Nanobody mutations against a Sediminispirochaeta CopG family transcriptional regulator

Target sequence: MEKRLGFIGIIIENRNETAGKVQELLTDFGDQIVCRTGVPYREKGLSVITLIVDTTTDALGSLTGKLGAIEGVSVKSSLAKK

Starting nanobody, numbered sequentially along the chain: QVQLVESGGGLVQAGGTLKLSCAASGSIDSIVYMAWYRQAPGKQRELVASIDSRGSTDYADSVKGRFTISKDNAENTLYLRMNSLKPEDTAVYYCKAIGRVGNDQYKYWGQGTQVTVSS

The predicted pose of the binder on its target:
């Protein structure tokens, strides 16, 4: 499986236990995360996590699918063509 | 644009077995995650089992060892085999899918199928 650099944007509505569920998923994915930045955005009641990853299409689909299944979590992602 | 249609629900005695099906159609290549949820009257909808694009499965503690999630890629159908059913398993069971198209995700739900377990 060919790994490619990519980006994941995660927007989290500030709800009880939502951040914990996201954190567990990111911990399990941790060896494929190159960089992680998190920002609370209190004016809109949100938290934002941005990731640079080095991963495969299948692993990206698995992570982003699990993240998107959590209520209050929105995900955008892309992989570089190379 | 994924459509999900559940079937296989019904009335069963405690200790019995049912197999639920969720037929997926439309843009099925975009699906990266599928799951079964259930909702009993007066309760919140809860995750029962999930399967991702790599075939990795996860189960709620209350159903581990009794329920098996699986997927038939040739027929684009998600299954939930439910063994050793208990009255507390009585609920409407929903199929959920997450599709990814380009940078965006899409969430899809079926209409649900009723499972009733009598004691």
């Amino acid at each position: 499986m060919e790994k490619r650099l990519g980006f994941i944007g995660i927007i989290i509505e500030n709800r009880n236990e939502t951040a914990g569920k996201v954190q567990e998923l990111l911990t399990d994915f941790g060896d494929q995360i190159v960089c992680r930045t998190g920002v609370p955005y209190r004016e809109k009641g949100l938290s934002v996590i941005t990731l640079i990853v080095d991963t495969t299409t299948d692993a990206l689909g698995s992570l982003t699918g699990k993240l998107g299944a959590i209520e209050g979590v929105s995900v955008k992602s892309s992989l570089a063509k190379k | 644009q994924v459509q999900l249609v559940e079937s296989g629900g019904g009335l069963v005695q405690a200790g019995g077995t049912l197999k639920l099906s969720c037929a997926a159609s439309g843009s099925i290549d975009s699906i990266v995650y599928m799951a079964w949820y259930r909702q009993a009257p007066g309760k919140q909808r809860e995750l029962v089992a999930s399967i991702d694009s790599r075939g990795s499965t996860d189960y709620a503690d209350s159903v581990k060892g009794r329920f098996t999630i699986s997927k038939d890629n040739a027929e684009n159908t998600l299954y939930l085999r439910m063994n050793s059913l208990k009255p507390e398993d009585t609920a409407v069971y929903y199929c959920k899918a997450i599709g990814r198209v380009g940078n965006d995700q899409y969430k899809y739900w079926g209409q649900g199928t009723q499972v009733t377990v009598s004691s």

All structures and binding effects here were predicted from modelled interfaces, not measured.

1. The first candidate carried R100L in the binder's CDR3, where arginine had hydrogen-bonded to S77 on a target strand. The predicted effect on binding was detrimental, and the starting design remained the reference. No reliable pose emerged. Leucine cannot hydrogen-bond through its side chain, which may have mattered beside a serine.

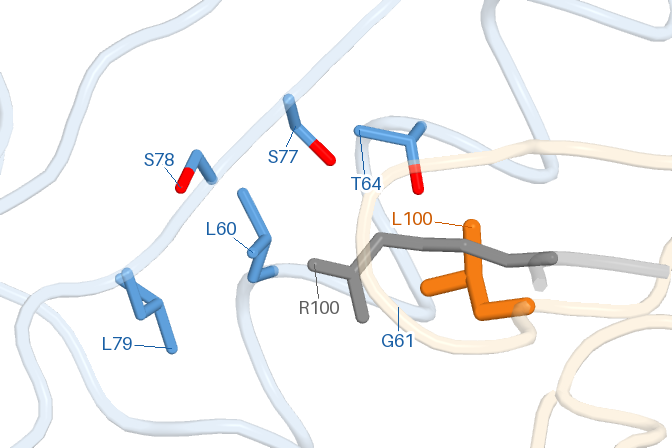
R100L near target T64 and S77, with the old side chain gray, the new one orange and target residues blue. Here and below, any dashes link polar atoms that lie close in one sampled model; the text goes by what most predictions agree on, which may be fewer bonds.

2. S56T altered a CDR2 serine that only grazed target K66. It was expected to leave affinity intact, and the reference stood. Threonine made no lasting contact, although binder S53 gained a hydrogen bond to the backbone of target S62.

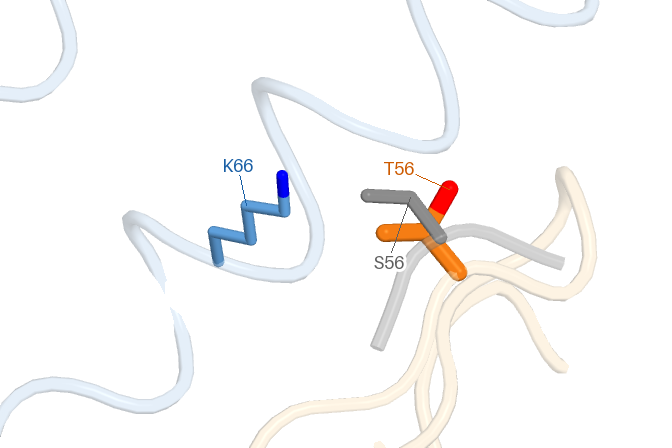
S56T beside target K66.

3. Y33F in CDR1 was paired with R100G. The tyrosine had rested against G65, K66 and A69 on the target helix, and the arginine had bonded to target S77. The predicted call was much worse. The complex could not be modelled with confidence, and the cost of losing the tyrosine hydroxyl could not be separated from that of losing the arginine side chain.

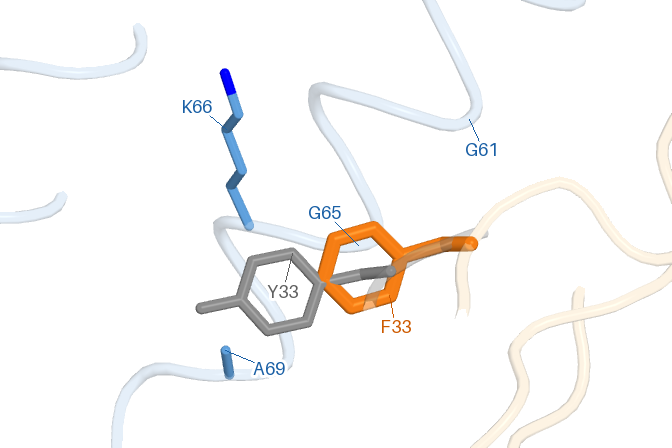
Y33F with target G61, G65, K66 and A69.

4. S53N in CDR2 came with R100Q. The serine had brushed target D58, G61 and S62, while the arginine bonded to target S77. The modelled effect was strongly favorable, and this became the reference. N53 lay against target S62 and hydrogen-bonded to the backbone of D58 and S62, though binder D52 lost its packing with S62. Q100 bonded to target T64 and S77. Both amides plausibly suited these polar partners, but neither was tested alone.

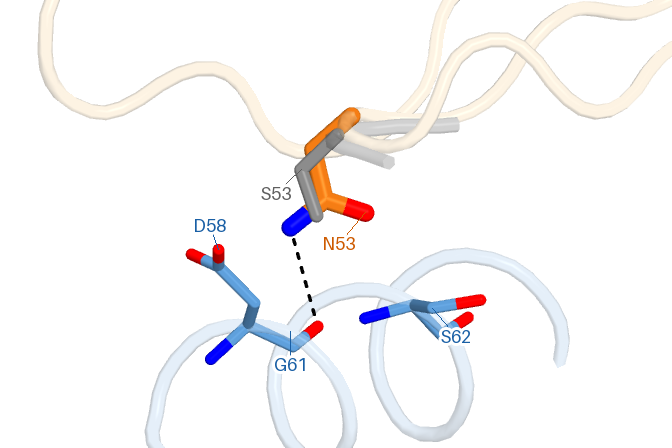
S53N with target D58, G61 and S62.

5. V32I enlarged a CDR1 residue that sat against target G61. It was expected to raise affinity and joined the reference. Isoleucine reached target G65 as well, while binder I98 lost contact with G65 and binder N103 its packing with target S77. Glycines leave a helix surface exposed, and the extra carbon probably covered it better.

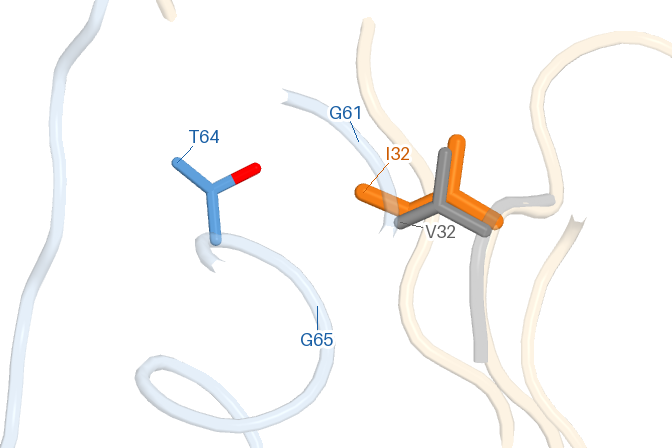
V32I with target G61, T64 and G65.

6. I32L was combined with K107F in CDR3. The isoleucine had covered target G61 and G65, and the lysine had hydrogen-bonded to the backbone of target G68 and V73. The computed call was much worse, with no dependable pose. Leucine branches differently and phenylalanine lacks lysine's donor group, so either could have been responsible.

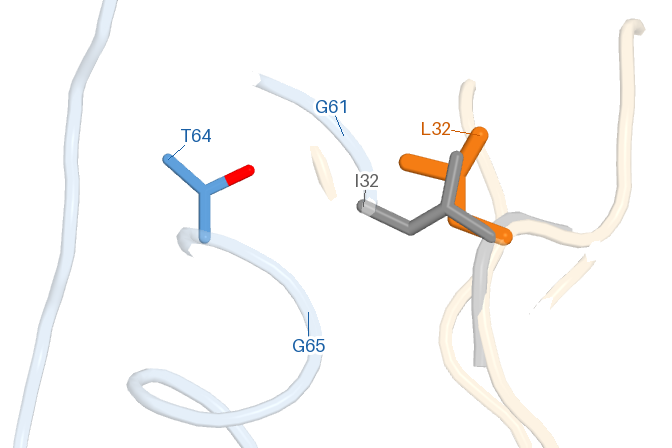
I32L laid onto the earlier pose, with target G61, T64 and G65.

7. N103S changed a CDR3 residue whose backbone hydrogen-bonded to that of target S77. The predicted effect was neutral, and it was not kept. The bond survived, as suits an interaction that needs no side chain. Binder D52 regained packing with target S62, and binder I98 lost it with target G68.

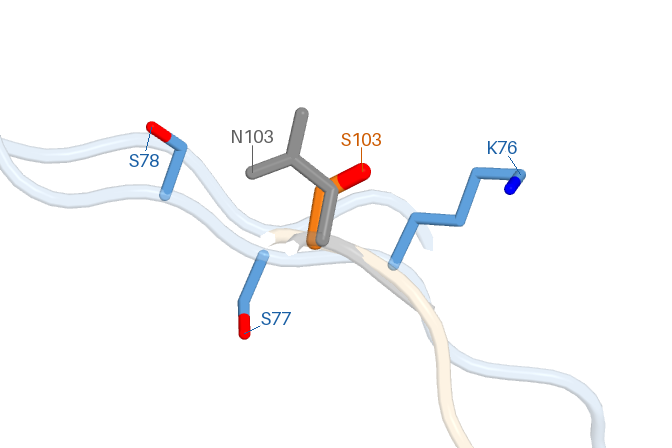
N103S with target K76, S77 and S78.

8. D52S in CDR2 accompanied Q100Y. The aspartate had a hydrogen bond to target S62 and a salt bridge to K66, whereas the glutamine by now only skimmed target T64 and S77. The pair was expected to lower affinity sharply. No trustworthy pose was found. Losing the charge was a plausible cause, as was adding a bulky ring.

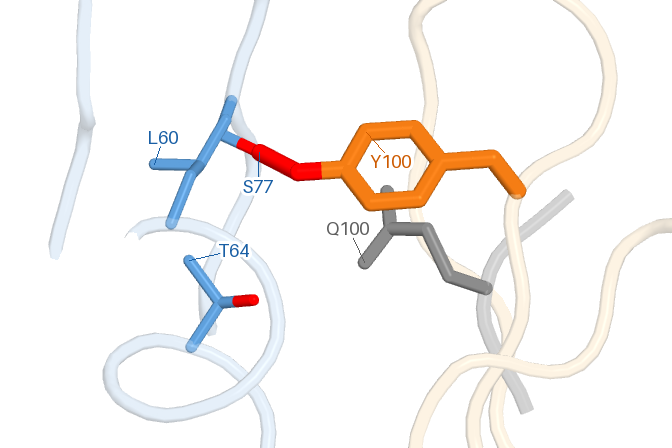
Q100Y with target L60, T64 and S77.

9. D52G and N103T replaced the aspartate that engaged target S62 and K66 and the asparagine paired with the backbone of target S77. The predicted call was much worse. T103 kept that pairing and binder Q100 bonded to S77, but G52 made no stable contact. Binder N53 also lost both bonds to the target backbone, and binder I98 left target G68. This suggested that D52 helped seat CDR2, though it was not changed alone.

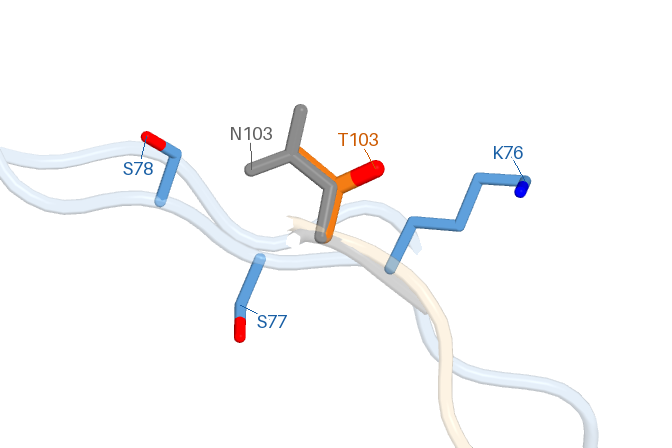
N103T with target K76, S77 and S78.

10. Y33N and N103Q changed the ring lying over target G65, K66 and A69 and the backbone partner of target S77. The modelled effect was detrimental. Q103 kept the bond and leaned against target S77 and S78, but N33 reached only G65. Reduced coverage of the helix seemed the likelier cause.

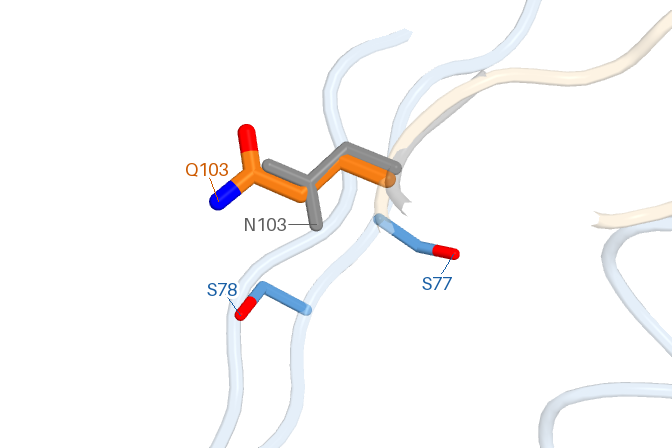
N103Q with target S77 and S78.

11. N103Y and K107V altered two CDR3 residues that bonded to the target backbone, at S77 and at G68 and V73 respectively. They were expected to lower affinity greatly, and the pose was uncertain. Valine could not replace lysine's hydrogen bonds, but the tyrosine may also have fitted poorly.

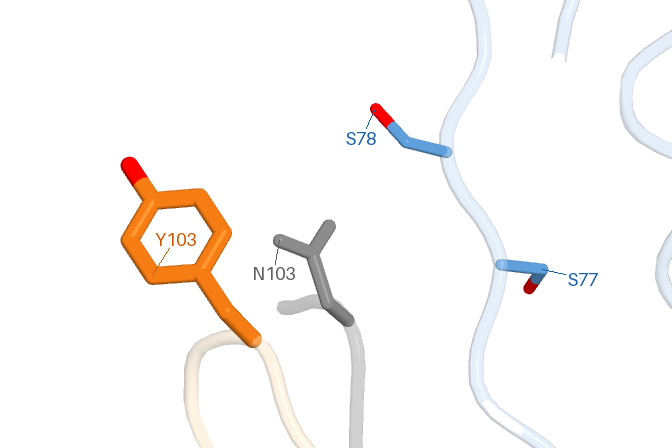
N103Y laid onto the earlier pose, with target S77 and S78.

12. S56D put an acid in place of a serine with no consistent target contact. The computed call was no difference, so the reference stood. D56 came only lightly against target S62 and K66, without a salt bridge, and binder D52 regained packing with S62.

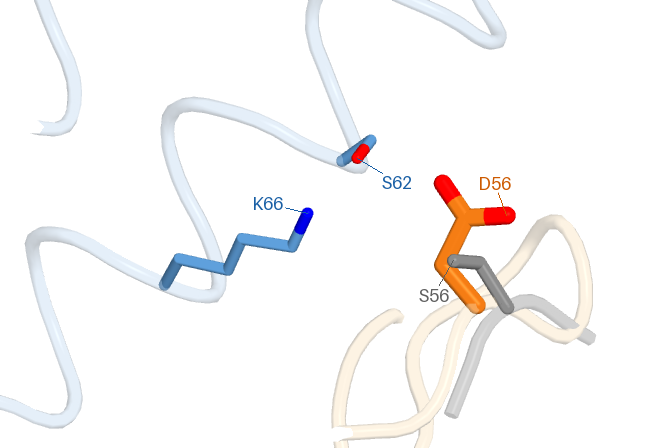
S56D with target S62 and K66.

13. Y33F, alone this time, removed the hydroxyl from the ring over target G65, K66 and A69. The predicted effect was neutral, and tyrosine stayed. Phenylalanine kept the same contacts, so the ring appeared to matter more than the hydroxyl. This pointed toward R100G in candidate 3, although the background differed.

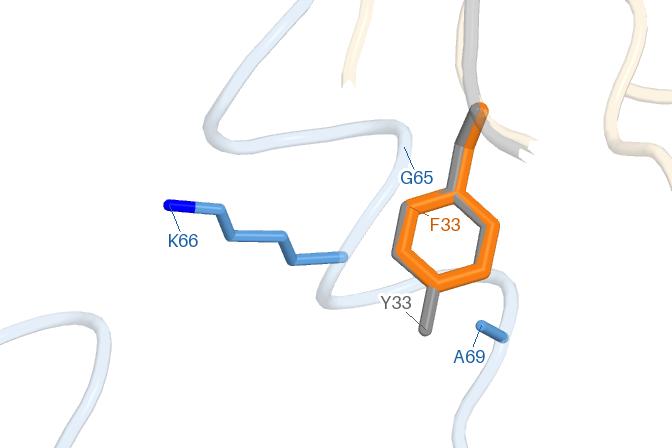
Y33F with target G65, K66 and A69.

14. Y33W was paired with S56D, changing the ring over target G65, K66 and A69 and a serine without a regular partner. The pair was expected to raise affinity and became the reference. W33 covered the same residues, D56 formed a salt bridge with target K66, and binder D52 again lay against target S62. Binder K96 and K107 lost backbone bonds to target A69 and V73 respectively. Since S56D alone had been neutral, the larger ring may have helped directly or by positioning K66.

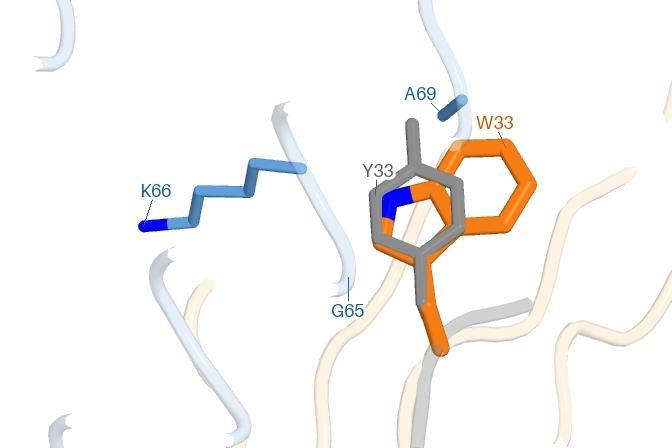
Y33W with target G65, K66 and A69.

15. D52N came with Q105I in CDR3. The aspartate had held target S62 and K66, and the glutamine had bonded to the backbone of target T64. The predicted call was much worse. The binder shifted pose, leaving N52 just brushing target D58, while I105 met target L60, T64 and S77 and paired with the S77 backbone. These contacts apparently could not offset the lost polar anchors.

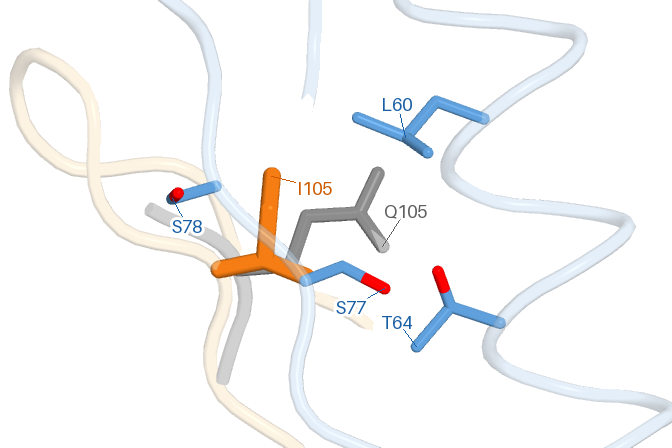
Q105I with target L60, T64, S77 and S78, the old binder laid onto the new pose.

16. N103S was tried on the updated reference, where the asparagine still paired with the backbone of target S77. The modelled effect was neutral, and it was not adopted. Serine again preserved the bond.

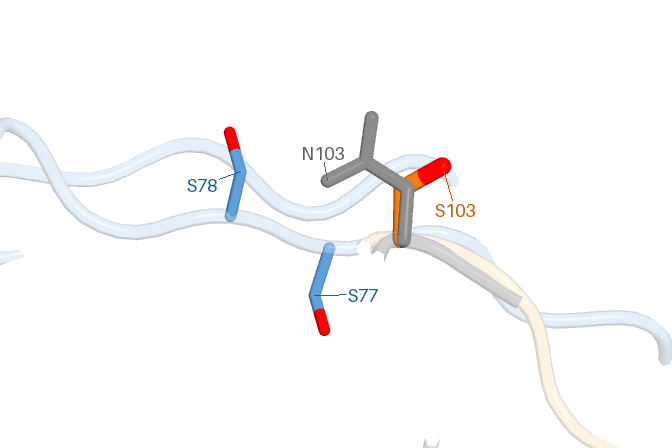
N103S with target S77 and S78.

17. I32P and D56F replaced the residue covering target G61 and G65 and an acid bridged to target K66. They were expected to lower affinity substantially. P32 retained only G61 and F56 hardly reached K66, although binder K107 recovered its bond to target V73. Lost packing, lost charge or proline's rigidity could each have contributed.

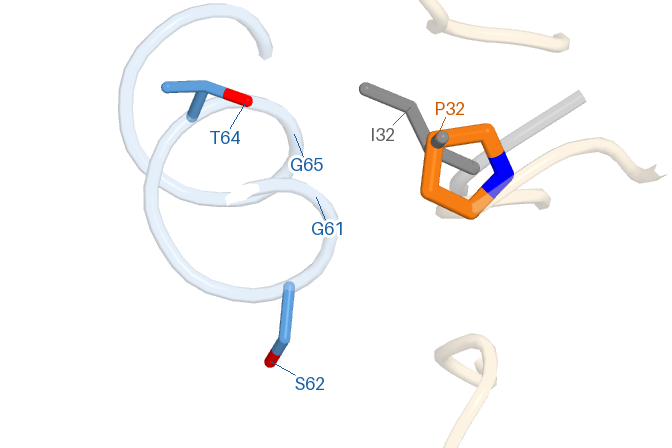
I32P with target G61, S62, T64 and G65.

18. D52F alone replaced the aspartate bonded to target S62 and K66. The computed call was much worse, and no convincing pose formed. A large nonpolar ring could supply neither the hydrogen bond nor the salt bridge, and may also have crowded the site.

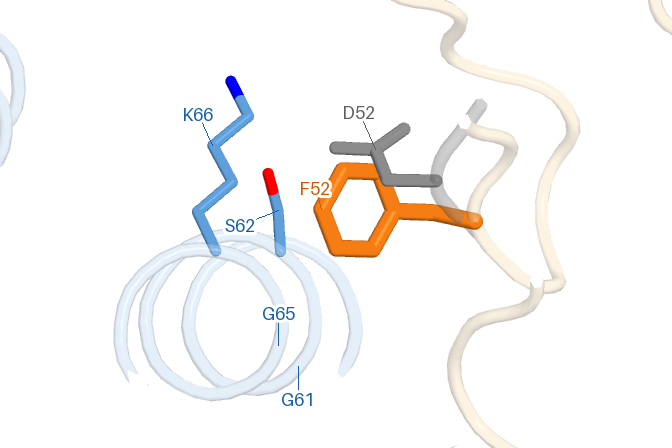
D52F with target G61, S62, G65 and K66.

19. I32V and N53S restored two starting residues. The isoleucine had covered target G61 and G65, and the asparagine had touched target G61 and S62 and bonded to the backbone of D58 and S62. The predicted effect was strongly detrimental. V32 still met both glycines, but S53 kept only the S62 bond. Its shorter reach probably mattered, though candidate 5 suggested that valine also had a cost.

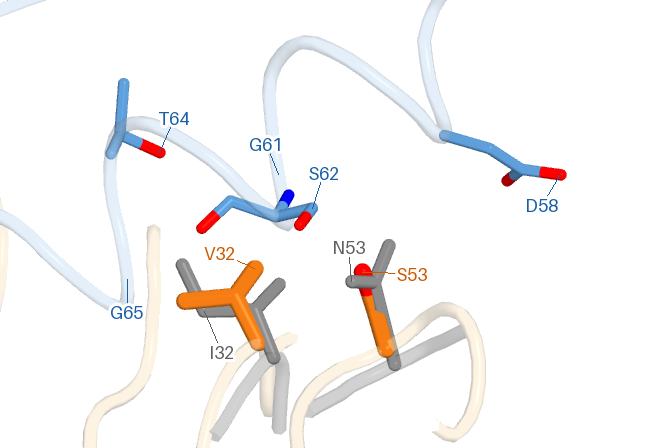
N53S and I32V with target D58, G61, S62, T64 and G65.

Candidate 14 was the best overall, carrying V32I, Y33W, S53N, S56D and R100Q. It had a confidently modelled interface and was predicted to bind far better than the start.

Final sequence: QVQLVESGGGLVQAGGTLKLSCAASGSIDSIIWMAWYRQAPGKQRELVASIDNRGDTDYADSVKGRFTISKDNAENTLYLRMNSLKPEDTAVYYCKAIGQVGNDQYKYWGQGTQVTVSS

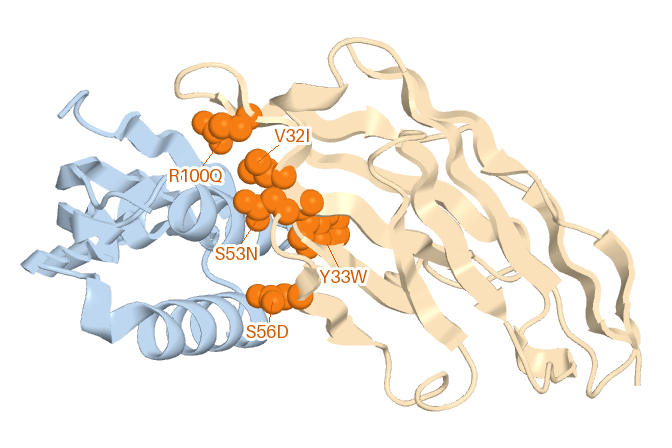
The final complex, with the target pale blue, the binder pale orange and side chains that differ from the start as orange spheres.

The predictions favored nonpolar cover for the target helix: isoleucine at binder 32 over G61 and G65, and an aromatic ring at 33 over G65, K66 and A69, with tryptophan in the best design. In CDR2 they favored aspartate at 52 for target S62 and K66, and asparagine at 53 for the backbone of target D58 and S62. A second acid at 56 helped, if at all, only alongside W33.

In CDR3, position 103 bonded to target S77 through its backbone and tolerated serine. Glutamine at 100 was retained, though it had no firm final contact. Binder Q105 and K107 bonded to the backbone of target T64 and G68, and every candidate replacing either with a nonpolar residue fared much worse, always with a second mutation present. Binder R54 (against target D58, A59 and S62), I98 (against G68 and A69) and D104 (bridged to K76) also carried the interface but were never varied.

The predictions argued most consistently against losing D52. They also disfavored leucine at 100 and, on evidence from paired mutations, leucine or proline at 32, a small polar residue at 33 and serine at 53.